Engineer: The target is an EthD domain-containing protein from leotiomyceta: MATVILQYPVGHDFDIEYYVKTHLPIADKVWGPEGLKSWEVIKLGGESPYQIYTVLKWESAAAFQKAAVSEGAKVVQDDVKNFTTAAPVLVFGEAVGAS

The starting binder is a nanobody: QVQLVESGGGLVQPGGSLRLSCAASGRGFSKYGMNWVRQPPGKGLEWVSGIWAGNGFTTYADSVEGRFTIIRDNDKKMVYLQMTSLKTEDTAVYYCAKGFFFGPDPGSPYEGQGTQVTVSS

Structure prediction before any mutation:
């Protein structure tokens, strides 16, 4: 199980409702068969340099990278303009504990 | 817009080695992951390897793990695939491809012509 975190910086418009209700369902439909297991969107507050974290759980890091070049990836990528001008900083991680 | 040019393919005997190169142009190379995919004769595209944009984390298809190494050089905008212990089933046209990028710069993941690798005695 691999974790991909999308960190969207502050200073850009970000349509949270569209993202959660439309964009993530598109990504889930496209990438669920390719190994996307879950998604979570976190709205950050305070003085963070980021406004939105999206936590994606993938079957594996390989599954994510393979999905990134799939035919469906263009559909997900082309939809970004509908919710933000921000370019996220992507990080890869592994969960080492949870409750 | 990113443009990708693959090179370094050729004819090699089983057990041999080759190094493929992918030259990228355009903006934002350091911000997206890069991948190698291949198309064997008469078959569809098959993902081979990927390298992450940030920390450079690498992944491989089971069929090539231990034999192939993906490398990126952000300063030169280059991606390489070092192939060793080549087998006849590695025969294919190899393409480099832009990885996942959620930014405002949409585009096709595949821009190049590919480079032919032929492994035969």
């Amino acid at each position: 199980m691999a974790t991909v975190i999308l960190q969207y910086p502050v200073g850009h418009d970000f349509d949270i409702e569209y993202y959660v209700k439309t964009h993530l369902p598109i990504a889930d439909k496209v990438w669920g068969p390719e190994g996307l297991k879950s998604w979570e969107v976190i709205k950050l507050g305070g003085e963070s340099p980021y406004q939105i974290y999206t936590v994606l759980k993938w079957e594996s890091a390989a599954a994510f990278q393979k999905a990134a070049v799939s035919e469906g990836a263009k559909v997900v990528q082309d939809d970004v303009k509908n919710f933000t001008t921000a370019a996220p900083v992507l990080v890869f991680g592994e969960a080492v504990g949870a409750s | 817009q990113v443009q990708l040019v693959e090179s370094g393919g050729g004819l090699v005997q089983p057990g041999g080695s080759l190094r493929l190169s992918c030259a990228a142009s355009g903006r934002g190379f350091s911000k997206y992951g890069m991948n190698w995919v291949r198309q064997p004769p008469g078959k569809g595209l098959e993902w081979v390897s990927g390298i992450w944009a940030g920390n450079g984390f690498t992944t491989y298809a089971d069929s090539v793990e231990g034999r192939f190494t993906i490398i990126r050089d952000n300063d030169k905008k280059m991606v390489y695939l070092q192939m060793t212990s080549l087998k006849t089933e590695d025969t294919a046209v190899y393409y480099c491809a832009k990885g996942f990028f959620f930014g405002p710069d949409p585009g096709s993941p595949y821009e190049g012509q590919g480079t032919q690798v032929t492994v035969s005695s």

How does it sit, with each chain numbered sequentially?

Analyst: Every structure and outcome here is computed, and none is measured. The binder's F100 and F102 meet a largely hydrophobic patch around target W31, while the backbone at F101 and G103 hydrogen-bonds to target Q77. Binder W52 rests among target V4, F64, Q65, L90 and F92, and binder T59 hydrogen-bonds to Q65.

Engineer: What does F102V/P106E do to the binder?

Analyst: Predicted binding stays about the same. Valine removes the ring touching target L6, W31 and P88, and glutamate adds charge near target Q77. The mutant cannot be placed reliably, so contacts don't explain the tie.

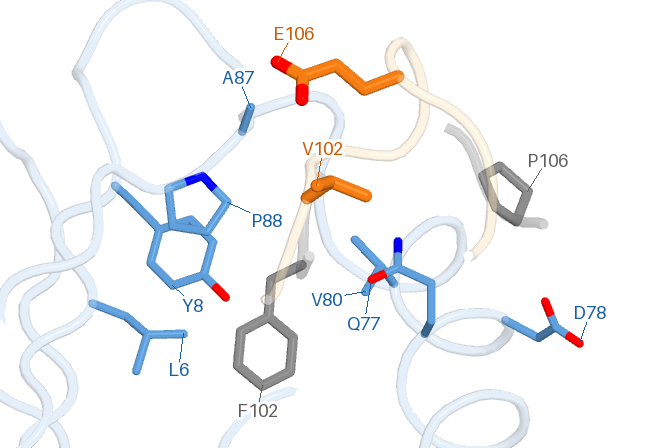
F102V/P106E near target L6, Q77 and P88, with old side chains gray, new ones orange and target residues blue. Only one of the repeated predictions is pictured each time, with dashes for its possible hydrogen bonds; the description keeps to bonds found in a majority of the models.

Engineer: And F57Y/G103L?

Analyst: Again there is little predicted change. Binder residue 57 trades target F92 for A61, L103 keeps the backbone bond to target Q77 and reaches A87, and binder W52 loses target V4. The starting design remains the current lead.

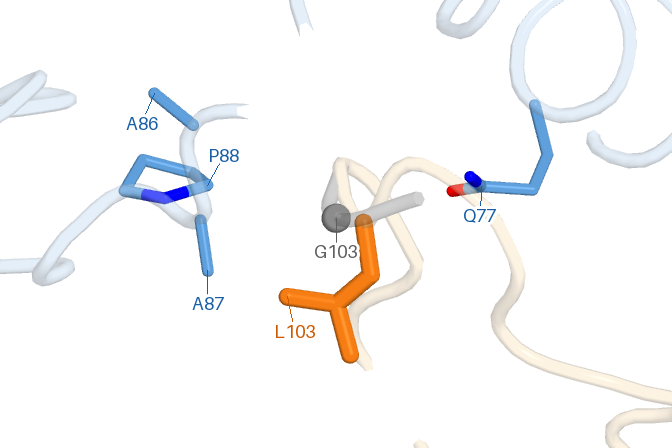
G103L beside target Q77, A86, A87 and P88.

Engineer: What about F57V/F100A?

Analyst: This is a better predicted binder and becomes the current lead. Valine only grazes target F92, and alanine keeps just F64 of the ring's target partners W31, F64, A68 and V76. Lost contacts don't explain a gain, though the smaller side chains may relieve crowding.

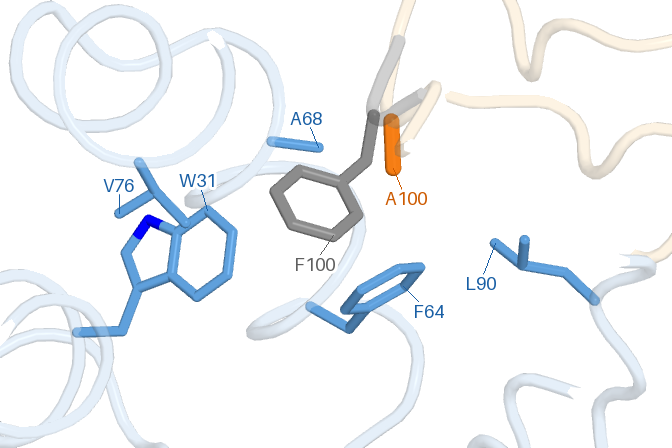
F100A among target W31, F64, A68 and V76.

Engineer: How does W52F fare?

Analyst: The modelled interaction holds about level, so W52 stays. Phenylalanine keeps target V4, F64, L90 and F92 and adds Q65 and V91, while binder N55 gains a hydrogen bond to F92's backbone. Either ring seems to suit this patch.

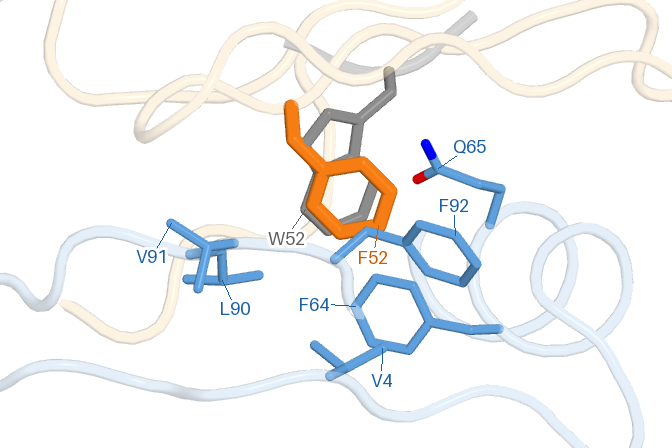
W52F among target V4, F64, Q65, L90 and F92.

Engineer: And G50S/K98P/P106L?

Analyst: Predicted binding is weaker. In the current lead, G50 and K98 only brush target Q65 and V69, while P106 rests against target Q77. The mutant has no dependable placement, so the cause is unclear, though adding one proline and removing another could reshape the loop.

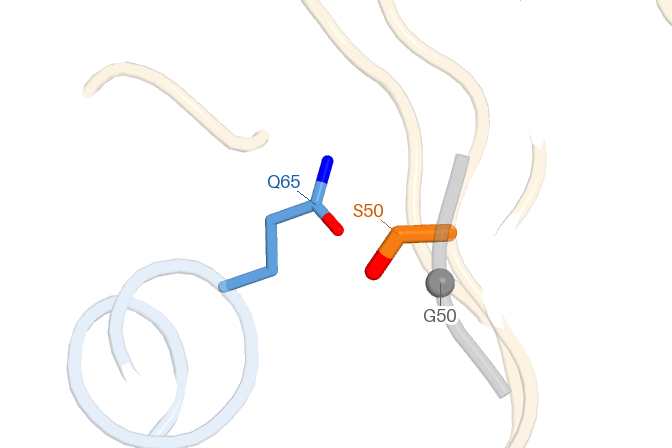
G50S beside target Q65.

Engineer: What happens with W52F/A100F?

Analyst: It is about as good a predicted binder as the current lead, which stays. F52 exchanges target V4 for A61 and Q65, and F100 leaves target F64 for W31, A68, A73, V76 and Q77. Touching more of the target brings no evident advantage.

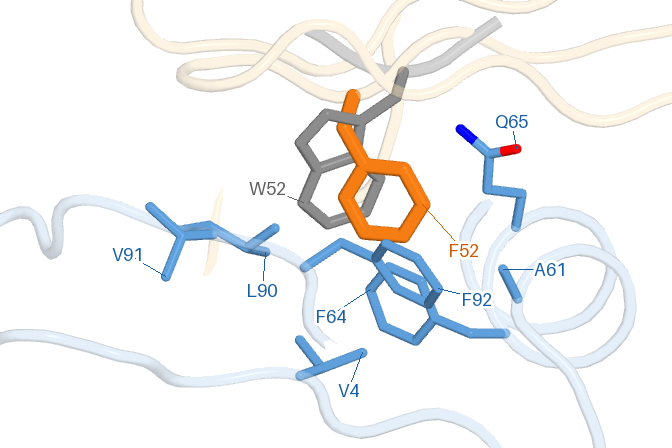
W52F near target A61, F64, Q65 and F92.

Engineer: And I51T/A100L/P106L?

Analyst: The modelled interaction gets weaker. Beforehand, I51 skims target Q65, A100 touches target F64 and P106 meets target Q77. The mutant's pose is too uncertain to show what replaces those contacts.

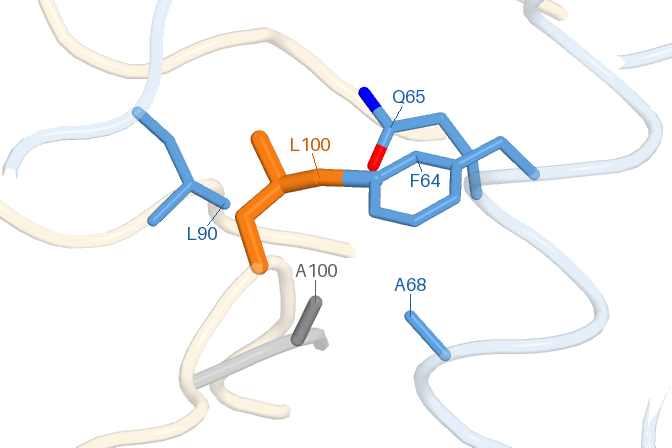
A100L near target F64, Q65, A68 and L90.

Engineer: What does P106L do alone?

Analyst: It makes a poorer predicted binder, again without a reliable pose. Proline lies against target Q77 and restricts the binder's backbone, so leucine may fit or support the loop less well. This could contribute to both earlier losses involving P106L, although the tie with F102V/P106E suggests proline isn't always essential.

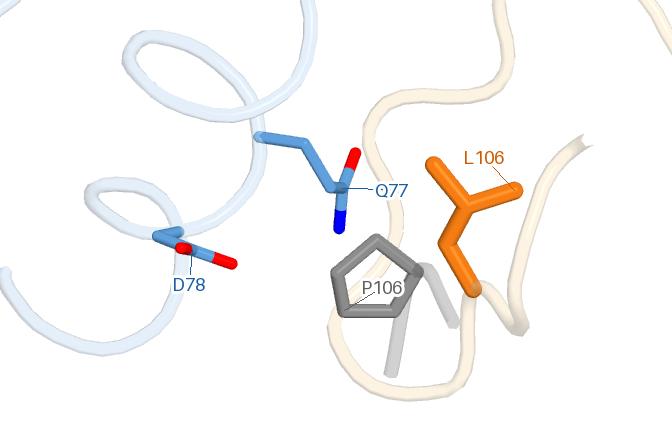
P106L beside target Q77 and D78.

Engineer: What about F101D?

Analyst: Predicted binding is far stronger, making this the current lead. Phenylalanine bonds to target Q77 only through its backbone. Aspartate keeps that bond and adds one from its side chain, a carboxylate well suited to glutamine's amide. Binder A100 also leaves target F64 and forms a backbone-to-backbone hydrogen bond with target A68. These bonds plausibly outweigh binder W52 and Y110 no longer resting on target V4 and V69.

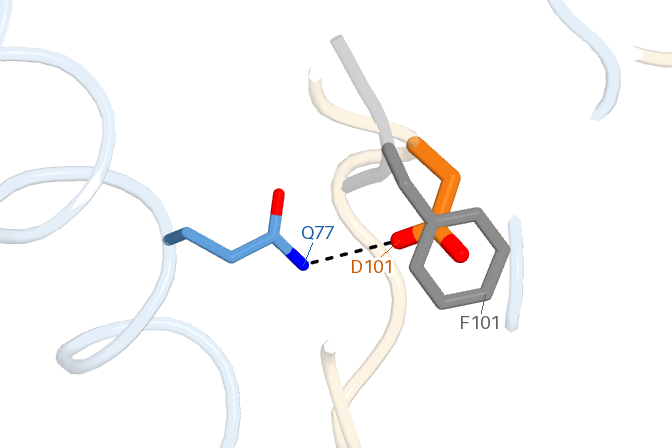
F101D beside target Q77.

Engineer: How about A53P/V57F/A100F?

Analyst: That is a poorer predicted binder. Residue 53 has no consistent target contact either way, F57 adds target A61, and F100 reaches target A73, K74 and Q77. Binder D101 loses its bonds to Q77, perhaps because the ring at 100 intrudes, though this mutant can't separate the substitutions.

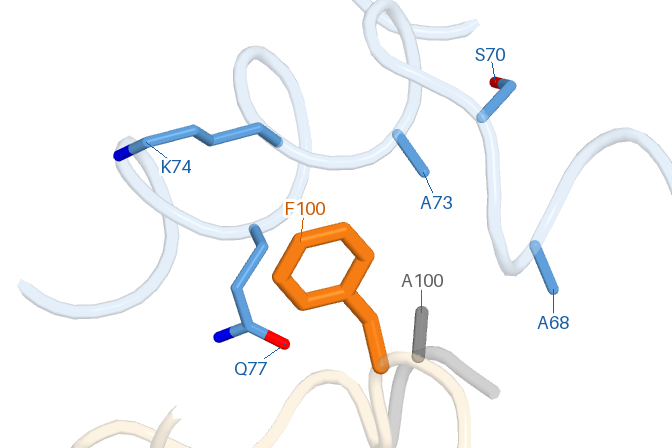
A100F near target A68, A73, K74 and Q77.

Engineer: And K98D/F102Y?

Analyst: The modelled interaction gets much weaker. Residue 98 hardly meets target V69 before or after, while Y102 keeps target L6, W31 and L90 but loses F64 and P88. The hydrogen bonds from binder A100 to target A68 and binder D101 to target Q77 also vanish. Either the charge reversal or a hydroxyl in a hydrophobic patch could be displacing the loop.

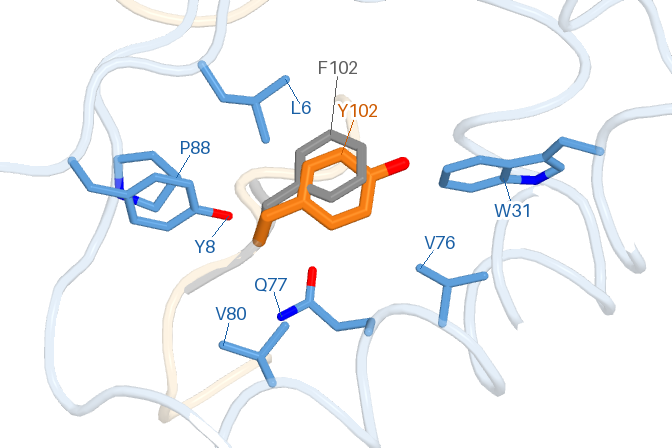
F102Y among target L6, Y8, W31 and P88.

Engineer: What does A100F do by itself?

Analyst: It weakens predicted binding. The backbone bond to target A68 survives and the ring reaches target A73, K74 and Q77, but binder D101 loses its side-chain bond to Q77, and binder F102 loses target F64 and P88. The ring apparently competes with aspartate for Q77, which could explain why W52F/A100F is tolerated before D101 is present.

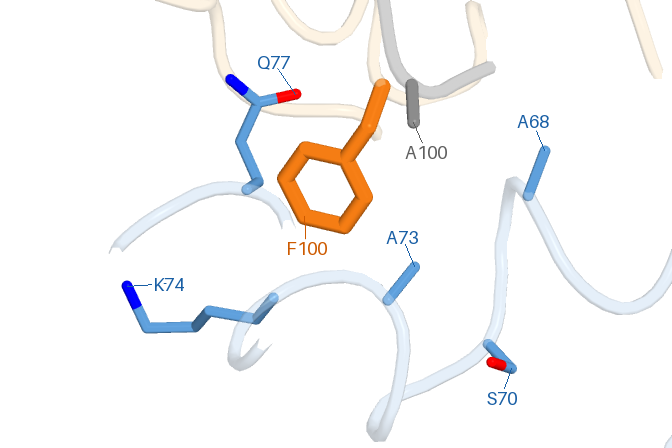
A100F beside target A68, S70, A73, K74 and Q77.

Engineer: What about G50Q/W52L?

Analyst: This mutant is a far poorer predicted binder. Q50 gains a hydrogen bond to target Q65, but L52 merely grazes target F92, where tryptophan covers F64, Q65 and F92. Binder V57 also loses target F92, and binder T59 loses target A61 and A62. The new bond seems unable to make up for so much lost packing.

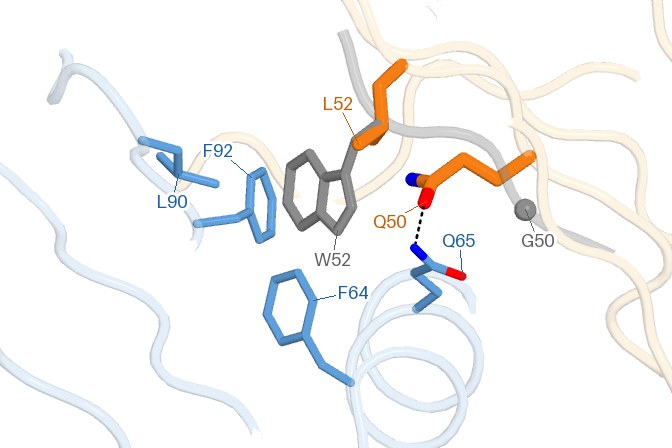
G50Q/W52L near target F64, Q65, L90 and F92.

Engineer: And W52M/A100F/P106G?

Analyst: Predicted binding is weaker. M52 keeps target Q65 and F92 but loses F64, and G106, like the proline, only brushes the target. F100 again meets target Q77 while binder D101 loses its side-chain bond there. That echoes A100F alone, so the other substitutions need not be responsible.

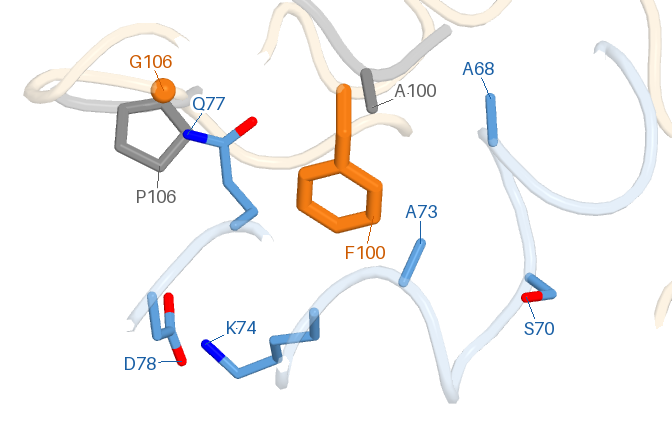
A100F and P106G near target A68, K74, Q77 and D78.

Engineer: How does W52M/T59S/G103D fare?

Analyst: The modelled interaction gets stronger, and this becomes the current lead. Flexible, hydrophobic methionine retains tryptophan's contacts with target F64, Q65 and F92. S59 gives up target A61, keeps the Q65 hydrogen bond and adds one to target A62's backbone. D103 makes only glancing contact, and both it and binder D101 lose their backbone bonds to target Q77, though D101's side-chain bond remains. Binder Y110 loses its bond to target V69, but binder F102 and P104 gain target V76 and V80, respectively. Serine's new bond or a resettled loop may explain the gain, but no substitution can be credited alone.

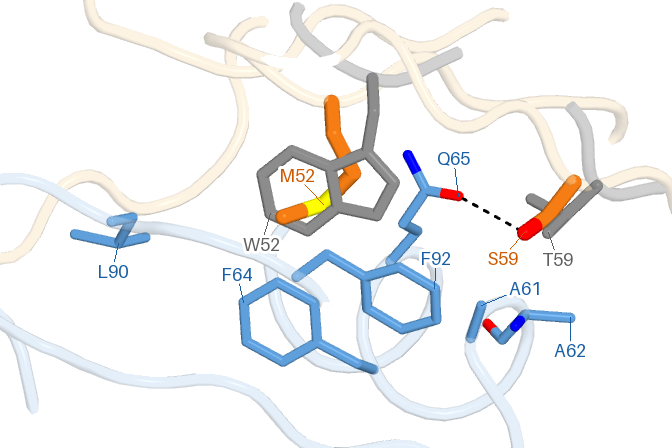
W52M and T59S near target A62, F64, Q65 and F92.

Engineer: What about V57F/A100F/D103G?

Analyst: Predicted binding is far weaker. F57 adds target A61 and G103 regains its backbone bond to target Q77, but F100 again lies against Q77 and binder D101's bond disappears. Binder S59 also loses its bond to target A62, and binder P104 loses target V80. Crowding around Q77 is probably part of the cost.

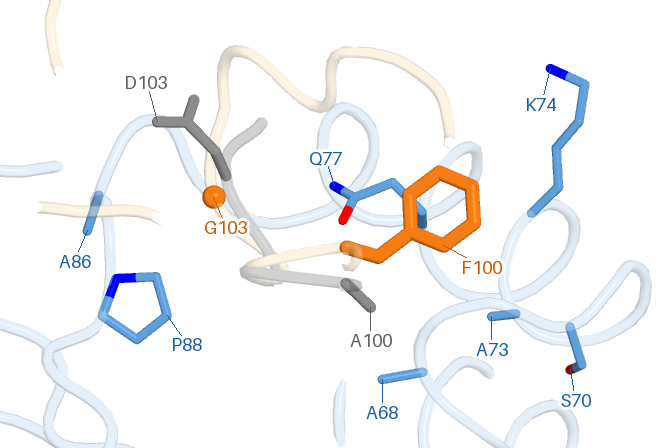
A100F and D103G near target A68, K74, Q77 and P88.

Engineer: And I51S/P104E?

Analyst: It is a much poorer predicted binder. Proline nestles against target V80, K81, T85, A86 and A87, whereas glutamate keeps only K81 and T85. Binder S59's bond to target A62 and binder F102's contact with target V76 also go. Residue 51 only skims target Q65 either way, but serine might disturb the nanobody's own packing, so either substitution could matter.

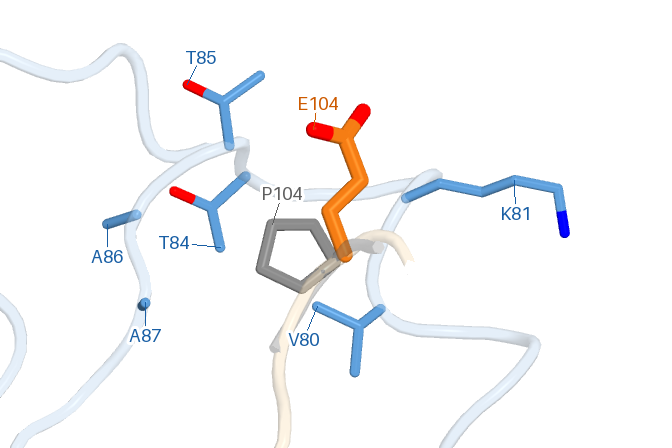
P104E beside target V80, K81, T85, A86 and A87.

Engineer: Which design comes out best overall?

Analyst: The one carrying W52M/F57V/T59S/F100A/F101D/G103D: QVQLVESGGGLVQPGGSLRLSCAASGRGFSKYGMNWVRQPPGKGLEWVSGIMAGNGVTSYADSVEGRFTIIRDNDKKMVYLQMTSLKTEDTAVYYCAKGADFDPDPGSPYEGQGTQVTVSS

It is a far better predicted binder than the starting design, with moderate confidence in its modelled interface.

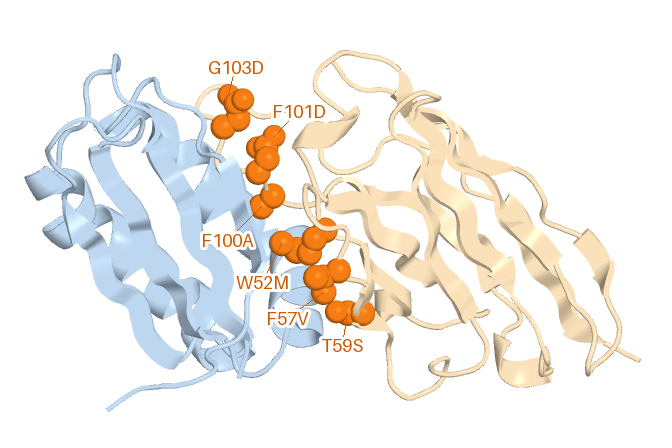
The final complex, with the target pale blue, the binder pale orange and side chains that differ from the start as orange spheres.

Engineer: So what does this target want from a binder?

Analyst: Most clearly, the predictions favor aspartate at binder position 101, hydrogen-bonding to target Q77, beside a small alanine at 100 whose backbone pairs with target A68. Hydrophobic contact comes from binder F102 against target L6 and W31, and from binder P104 against target V80 and A87. At binder position 52, an aromatic ring or methionine covers target F64 and F92, while a small hydroxyl side chain at 59 bonds to target Q65.

They disfavor phenylalanine at 100 once D101 is present, and leucine at 106. K98D/F102Y, G50Q/W52L and I51S/P104E are also best avoided, although the evidence is against each pair and doesn't single out either member.